A glutamate on one of the target's strands was the landmark of this site: it lay among mostly nonpolar neighbours and accepted a hydrogen bond from a tryptophan of the binder. The target was an ASCH domain-containing protein from Enterobacterales, and the binder was a nanobody. None of these binders was made or assayed, so every structure and outcome is a prediction.

Target sequence: MISKEILAAKYPTAVYAAFGDSSELADELAELIASGVKTGSCGSLAGCIEENAFPVIGAYGIVENGSGVPVCVIRTTRLHLLRFSEMTDELARKEREGDLSLDYWKKEHQRFFEGEGTFTEDMEVIFEEFSLIERIQ

Starting nanobody: QLQLVESGGGLVQAGGSLRLSCTASGSTSRAGWFRQGPGKEREFVASIYVGDGSTYYVDSVKGRFTISRDNAKNTLYLQMNSLKSEDTAVYYCAAARYSLWNAYVHWGKGTRVTVSS

Predicted structure:
Amino acid sequence: MISKEILAAKYPTAVYAAFGDSSELADELAELIASGVKTGSCGSLAGCIEENAFPVIGAYGIVENGSGVPVCVIRTTRLHLLRFSEMTDELARKEREGDLSLDYWKKEHQRFFEGEGTFTEDMEVIFEEFSLIERIQ
Amino acid sequence: QLQLVESGGGLVQAGGSLRLSCTASGSTSRAGWFRQGPGKEREFVASIYVGDGSTYYVDSVKGRFTISRDNAKNTLYLQMNSLKSEDTAVYYCAAARYSLWNAYVHWGKGTRVTVSS
Repeated sequence: MISKEILAAKYPTAVYAAFGDSSELADELAELIASGVKTGSCGSLAGCIEENAFPVIGAYGIVENGSGVPVCVIRTTRLHLLRFSEMTDELARKEREGDLSLDYWKKEHQRFFEGEGTFTEDMEVIFEEFSLIERIQ
Repeated sequence: QLQLVESGGGLVQAGGSLRLSCTASGSTSRAGWFRQGPGKEREFVASIYVGDGSTYYVDSVKGRFTISRDNAKNTLYLQMNSLKSEDTAVYYCAAARYSLWNAYVHWGKGTRVTVSS
């Protein structure tokens, strides 16, 4: 098992992240990422601009489960700028949500973006692709 | 930029109670409390997801601390009961606002809690 001290020393610039909007979903998505099958995540461009916080190609992320426990390390490999309405089946499937359909993806992300106040049909989103670097165990 | 302002810290006797507040200048997707004791690294205390209200606590505070949120006021609370000397720390409010990575990128300046025996 890698210690928190070794992890922090190995990845000193990594951002700690949790995926999903609930503790239960965060547990599920973290396991999908740690198994190597979930390789994408999407957020609003407006949110990135407002926070001045953009994904960076080549940057490391430490993925937490719903309990805030680190479970794996990922690295950003691609960024896509597109409109919500332009999302594709291929990209949506990389998030590994629900039945993996684009319709499910759109319904869930509209709900999420409405909750944060950013949703419009023509809103711009950043879709981030990442690869698994190592599991923390 | 999202601003987080903590309040409610102070000196309290062991066995006593204290309630911390953190007011955010806007909405958040998840929020939490962290603390840093003397000579220790900052550690996670409790978190809450705004969407479904689910919470998580570090084992050392389970049953004693309760995190809660008033969505209308964008205010996060930490009710701390049965306080022990090892709870002495600076307590930080932290939040994630937007969905990409849900990282705790917003931090308050902290509020000091001292538990005397």

Residues are numbered sequentially along each chain, without an antibody scheme, and all mutations are in the binder. Initially, the binder's CDR3 set W101 against that glutamate, E128, and L100 against target C42, G43, C48 and P55. CDR2 lay along target D21 to S23, while R30 in CDR1 paired with target E64. Each step was compared with the parent sequence, the best design up to that point.

## Step 1: Y49T+D52H+Y98T

The Y49T+D52H+Y98T variant seemed, in the prediction, to bind less strongly than the parent sequence. Binder Y49 had rested on target D21, S22 and S23, D52 on S22, and Y98 on G47, E50, E51 and E116. The variant could not be placed reliably. Losing two aromatic rings probably removed useful surface, but the three mutations could not be judged separately.

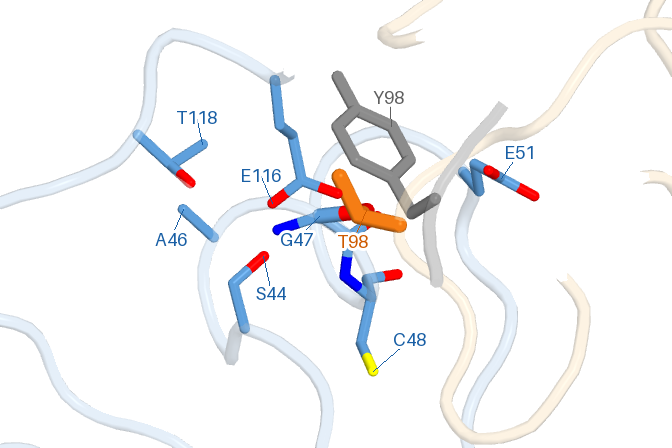
Y98T near target G47, E51 and E116, with the old side chain gray, the new one orange and target residues blue. Here and below, any dashes link polar atoms that lie close in one sampled model; the text follows the consensus of the predictions, so the two can differ.

## Step 2: R30K+Y98F+L100I

For R30K+Y98F+L100I, computed binding was weaker than that of the parent sequence. No dependable pose showed why. Although conservative, the mutations shortened the binder's reach toward target E64, removed the hydroxyl of Y98, and moved the branch point of the side chain lying on target C42 and G43.

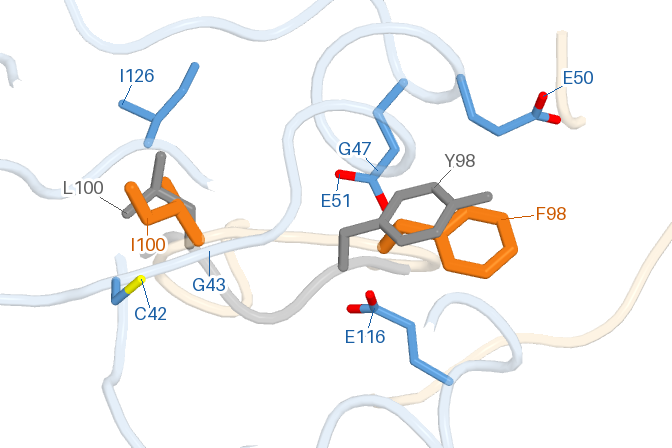
L100I and Y98F beside target C42, G43, E50, E51 and E116.

## Step 3: Y49F+Y98F

The Y49F+Y98F variant was predicted to associate less readily than the parent sequence. Both binder rings remained and only their hydroxyls went, which suggested that at least one hydroxyl mattered on this polar, acidic surface. The new contacts were too uncertain to say which.

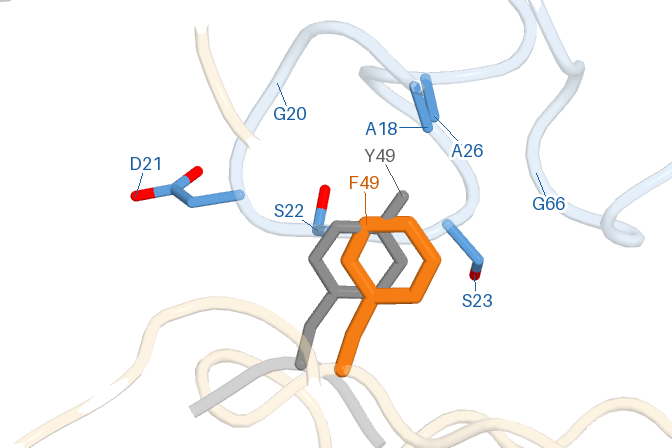
Y49F beside target D21, S22 and S23.

## Step 4: D52Y

With D52Y, predicted affinity fell. Binder D52 had sat against target S22, just ahead of a helix, and the variant had no trustworthy pose. A bulky neutral ring may have suited that spot less well than a short carboxylate. The starting design remained the parent sequence.

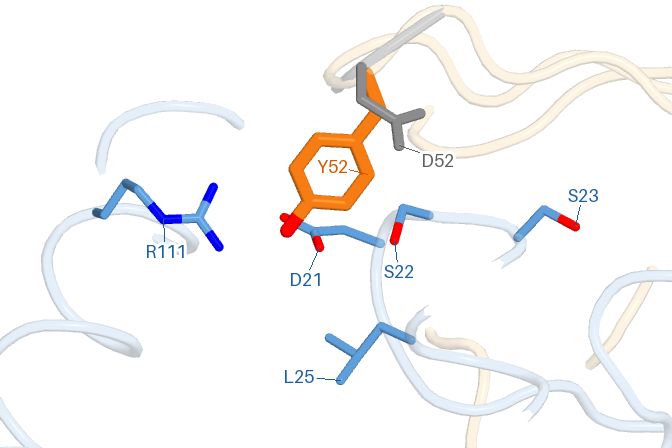
D52Y laid onto the earlier design's pose, near target D21, S22 and S23.

## Step 5: Y56S+S99N+V105R

Modelling suggested that Y56S+S99N+V105R bound more strongly than the parent sequence. Binder S56 kept the contact with target S67 and added a hydrogen bond to it. N99 made a backbone hydrogen bond to target E116, where serine had had no lasting partner. R105 replaced valine's simple contact with target E51 by a salt bridge and also leaned on A53.

These gains apparently outweighed the loss of a backbone hydrogen bond between binder W101 and target A18. No single mutation could be credited, and all three were carried forward.

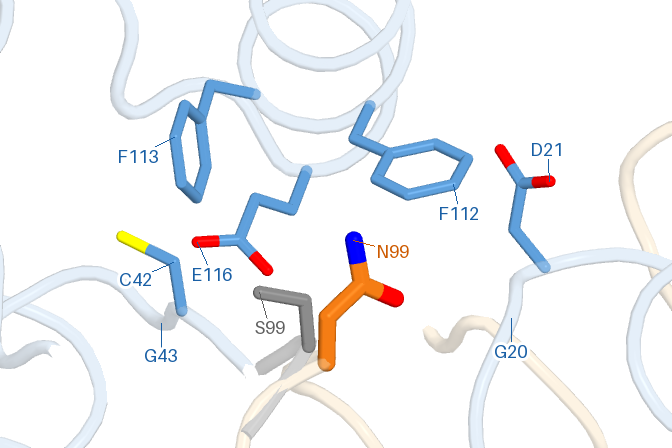
S99N among target G20, C42, G43, F112 and E116.

## Step 6: R30Y+N99S+R105T

For R30Y+N99S+R105T, predicted binding was far weaker than that of the parent sequence. The mutations removed the arginines paired with target E64 and E51 and undid the asparagine at binder position 99. No reliable pose emerged, but giving up two positive charges against an acidic site was a plausible cause.

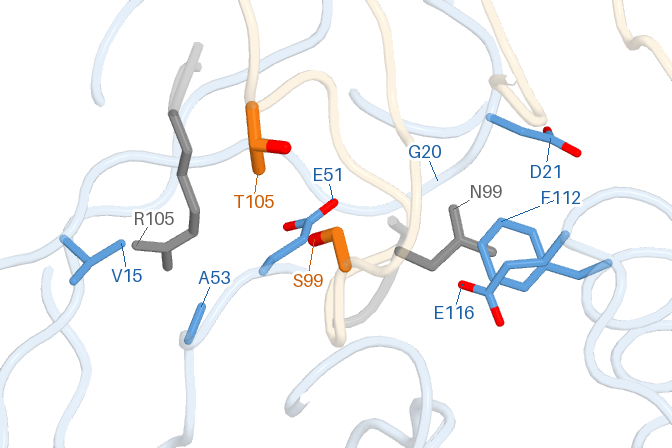
N99S and R105T with target E51, A53, F112 and E116.

## Step 7: R30K+N99S+R105V

The R30K+N99S+R105V variant was expected to associate less readily than the parent sequence. Binder K30 lost the salt bridge to target E64 and only grazed A18, so a positive charge did not guarantee that pairing. S99 held no steady contact, and V105 touched target E51 without complementing its charge. Hydrogen bonds gained by binder Y98, W101 and N102 evidently did not compensate.

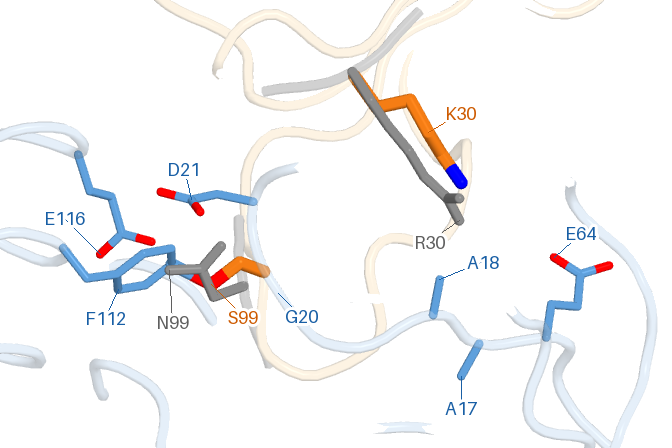
N99S and R30K with target A18, E64 and E116.

## Step 8: Y49W

With Y49W, computed affinity rose sharply. In CDR2, the tryptophan kept tyrosine's contacts with target D21, S22 and S23, extended to A18, A26 and G66, and hydrogen-bonded to the G66 backbone. The larger indole probably succeeded by spanning two target loops while still offering a hydrogen bond donor.

The surrounding interface shifted too. Binder D52 gained hydrogen bonds to the backbone of target S23 and E24, and R97 gained a salt bridge with E51. Binder S54 lost its bond to the S23 backbone, and Y98 left target G47 and E50. Y49W joined the parent sequence.

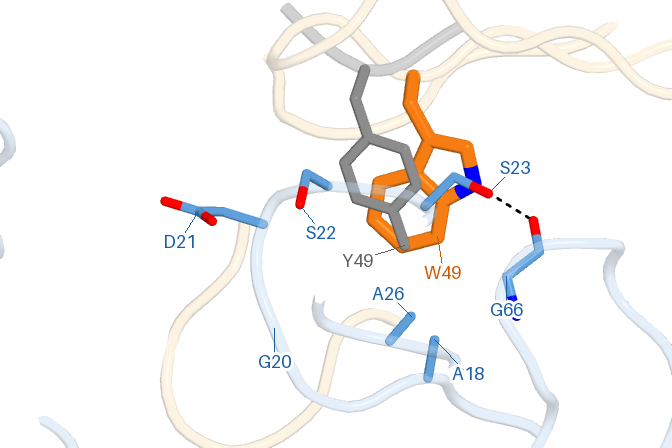
Y49W among target A18, D21, S22, S23, A26 and G66.

## Step 9: R30K+R97Y+Y98F

The R30K+R97Y+Y98F variant appeared, as modelled, to bind far less strongly than the parent sequence. Binder K30 again failed to hold target E64, and Y97 lay against G47, E51 and E116 without arginine's salt bridges to E50 and E51. Binder Y98 had by then settled on target F19, G20 and F112, with a hydrogen bond to the G20 backbone. F98 lacked that bond and shifted toward G115 and E116. Any of these polar losses could have contributed.

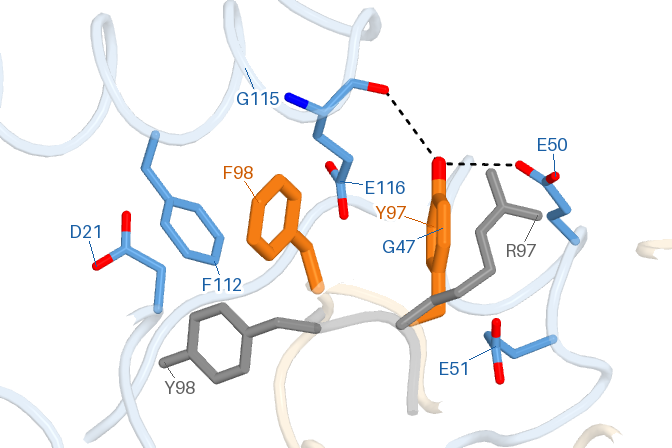
Y98F and R97Y near target E50, E51, F112 and E116.

## Step 10: W49D

For W49D, computed binding was much weaker than that of the parent sequence. The variant's placement was uncertain, but aspartate was too small to cover the surface from target A18 to G66 as the indole had. It would also have brought a negative charge close to target D21.

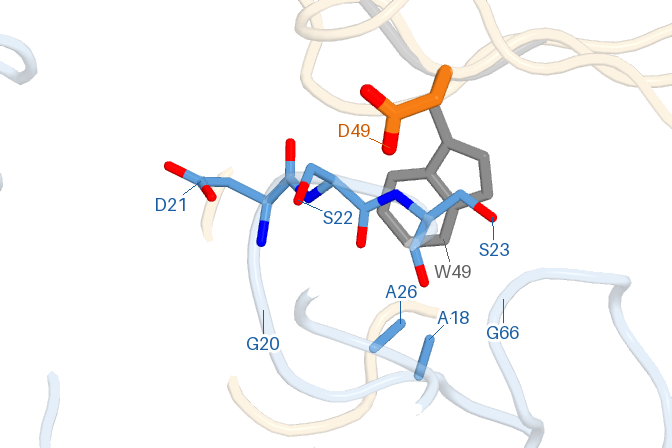
W49D laid onto the earlier design's pose, near target A18, D21 and G66.

## Step 11: W49L+S56H

The W49L+S56H variant was predicted to associate far less readily than the parent sequence, and it gave no credible pose. Binder S56 had only brushed target G66 and S67, so the loss of W49 was the likelier cause, although histidine could have added to it. Leucine offered hydrophobicity without the indole's broad face or its donor.

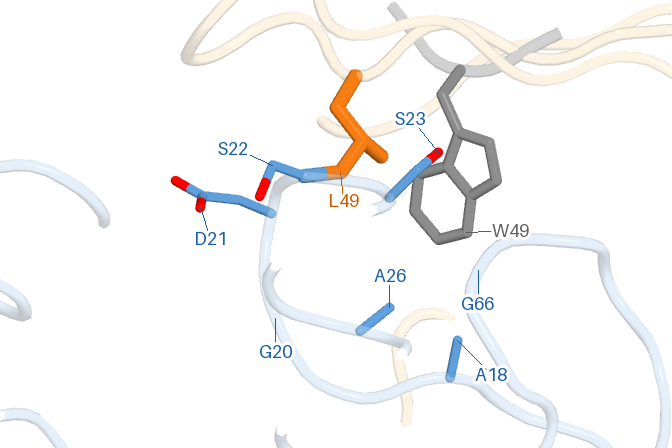
W49L beside target A18, S22, S23, A26 and G66.

## Step 12: S56K+L100M+R105K

With S56K+L100M+R105K, predicted affinity fell steeply, even though binder K56 formed a salt bridge with target D27. M100 stayed on target C42, G43 and P55 but lost leucine's backbone hydrogen bond to S41, and K105 made only glancing contact around A53. Binder Y98 also came away from target F19 and G20. A less well seated CDR3 may have cost more than the new ion pair returned.

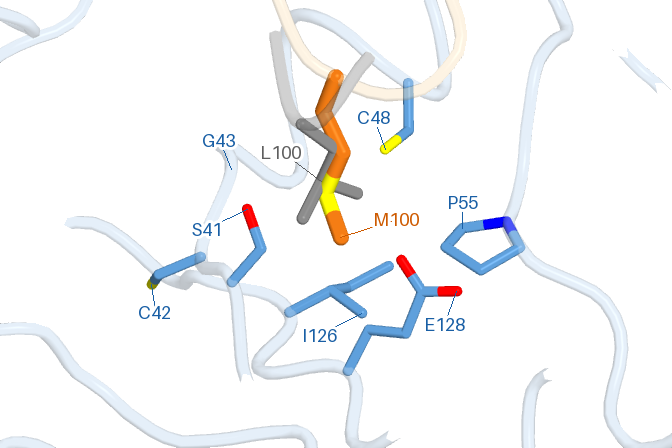
L100M among target S41, C42, G43, P55 and E128.

## Step 13: S54Q+S56Y

The S54Q+S56Y variant seemed, by computation, to bind more strongly than the parent sequence. Both CDR2 serines had scarcely reached the target. Q54 now rested on target S23, while Y56, the starting residue restored, hydrogen-bonded to S23 and covered G66 and S67. The longer side chains probably filled out this edge of the interface, though binder W101 lost a contact with target G61. Both mutations were kept, with their separate contributions unknown.

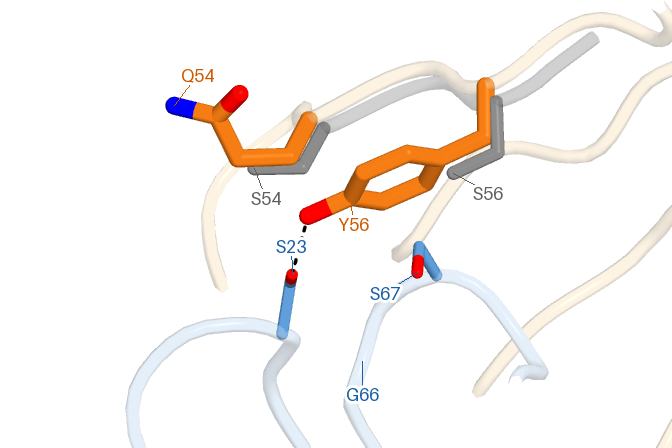
S56Y and S54Q beside target S23, G66 and S67.

## Step 14: D52N+R105M+H106N

For D52N+R105M+H106N, modelled binding was far weaker than that of the parent sequence. Binder D52 had bonded to the backbone of target S23 and E24, R105 had lain on A53, and H106 had hydrogen-bonded to E51. Neutralizing D52 could have weakened its bonds, but without a reliable pose the cause stayed open.

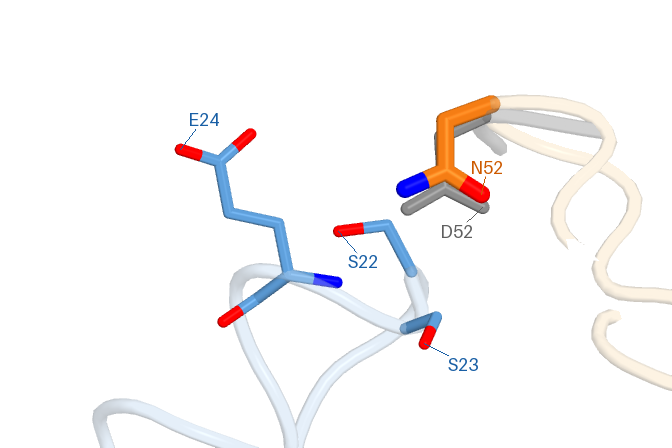
D52N laid onto the earlier design's pose, beside target S22, S23 and E24.

## Step 15: R30H+D52E+Y98R

The R30H+D52E+Y98R variant was computed to associate much less readily than the parent sequence. Binder H30 lost the salt bridge to target E64, and the longer E52 bonded to S23 but no longer to E24. R98 paired with target D21 while abandoning F19 and G20. Nearby, binder N99 and L100 lost hydrogen bonds to target S44 and S41, suggesting that the disturbance spread along CDR3.

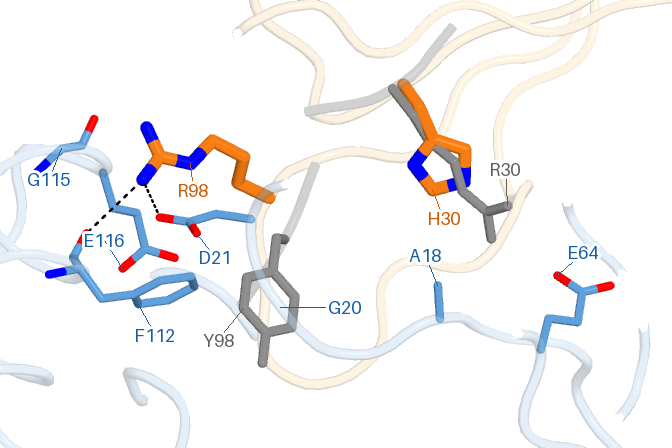
Y98R and R30H with target A18, D21, E64, F112 and G115.

## Step 16: D52K+Y98R+N99Y

With D52K+Y98R+N99Y, expected affinity dropped a long way. Binder K52 traded the backbone hydrogen bonds at target S23 and E24 for a salt bridge with E24. R98 touched only target E116, and Y99 lay on F112, giving up asparagine's hydrogen bonds to S44. Binder L100 again lost its bond to S41. Matching a target charge seemed a poor exchange for these closely fitted contacts.

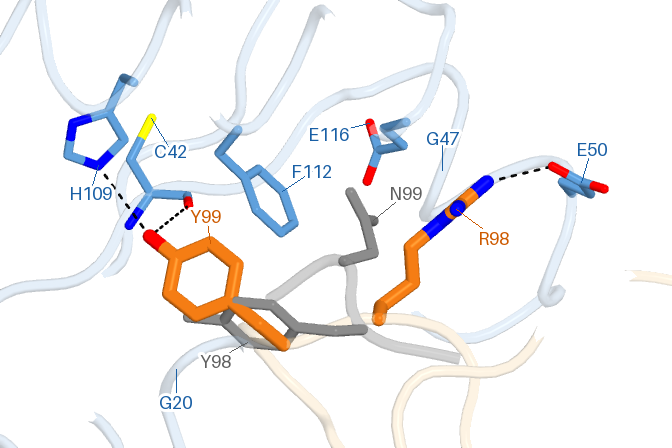
N99Y and Y98R near target G20, F112 and E116, with the old binder laid onto the new pose.

## Step 17: D52T

The prediction indicated that D52T bound far less strongly than the parent sequence. Binder T52 merely skimmed target S22, S23 and E24, and the backbone hydrogen bonds were gone. This lone mutation suggested that aspartate capped the start of the target helix, where exposed backbone amides favor a well-placed carboxylate. That reading also fitted the other replacements at position 52, each of which changed the charge or the reach.

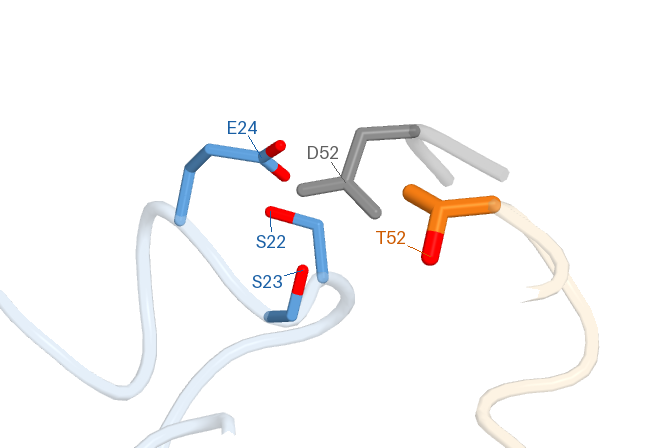
D52T beside target S22, S23 and E24.

## The resulting design

The best design was the variant from step 13, which differed from the start by Y49W+S54Q+S99N+V105R. It was predicted to bind far more strongly than the starting nanobody, and its interface was modelled with confidence.

Final nanobody: QLQLVESGGGLVQAGGSLRLSCTASGSTSRAGWFRQGPGKEREFVASIWVGDGQTYYVDSVKGRFTISRDNAKNTLYLQMNSLKSEDTAVYYCAAARYNLWNAYRHWGKGTRVTVSS

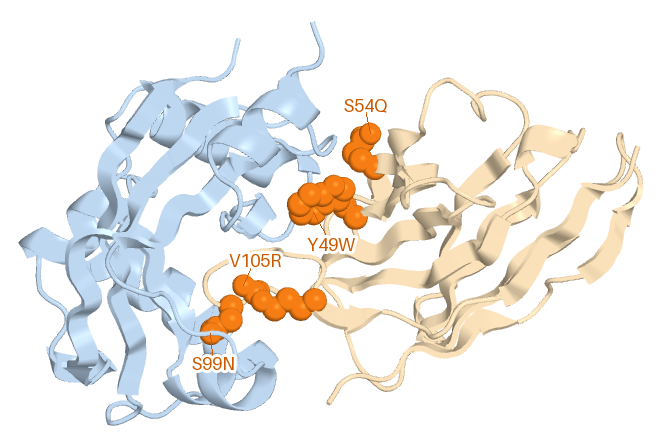
The whole final complex, with the target pale blue, the binder pale orange and the side chains that differ from the start as orange spheres.

In CDR2, the predictions favored tryptophan at binder position 49, bridging the target's D21 to S23 segment and G66, and aspartate at 52, facing the backbone of S23 and E24. These preferences had the firmest support, because single mutations isolated them. Q54 and Y56 were favored as a pair around target S23.

In CDR3, the favored arrangement had binder Y98 bonded to target G20, N99 to S44, and L100 seated on the S41 to G43 strand. Arginines at binder positions 30 and 97 met target E64, E50 and E51, with R105 on A53 and H106 bonded to E51. The evidence for all of these came from combined mutations. Binder W101, on target F19 and E128, and N102, on A18 and G20, were central to the modelled interface but were never varied.

The predictions argued against shrinking position 49, replacing D52, or removing the arginines that faced the target's glutamates. They also urged caution with swaps that look safe, since every variant carrying R30K, Y98F, L100I or L100M fell behind its parent sequence. Overall, they favored aromatic coverage, accurate hydrogen bonds to the target backbone and arginines at its acidic edges, and new salt bridges did not make up for losing those.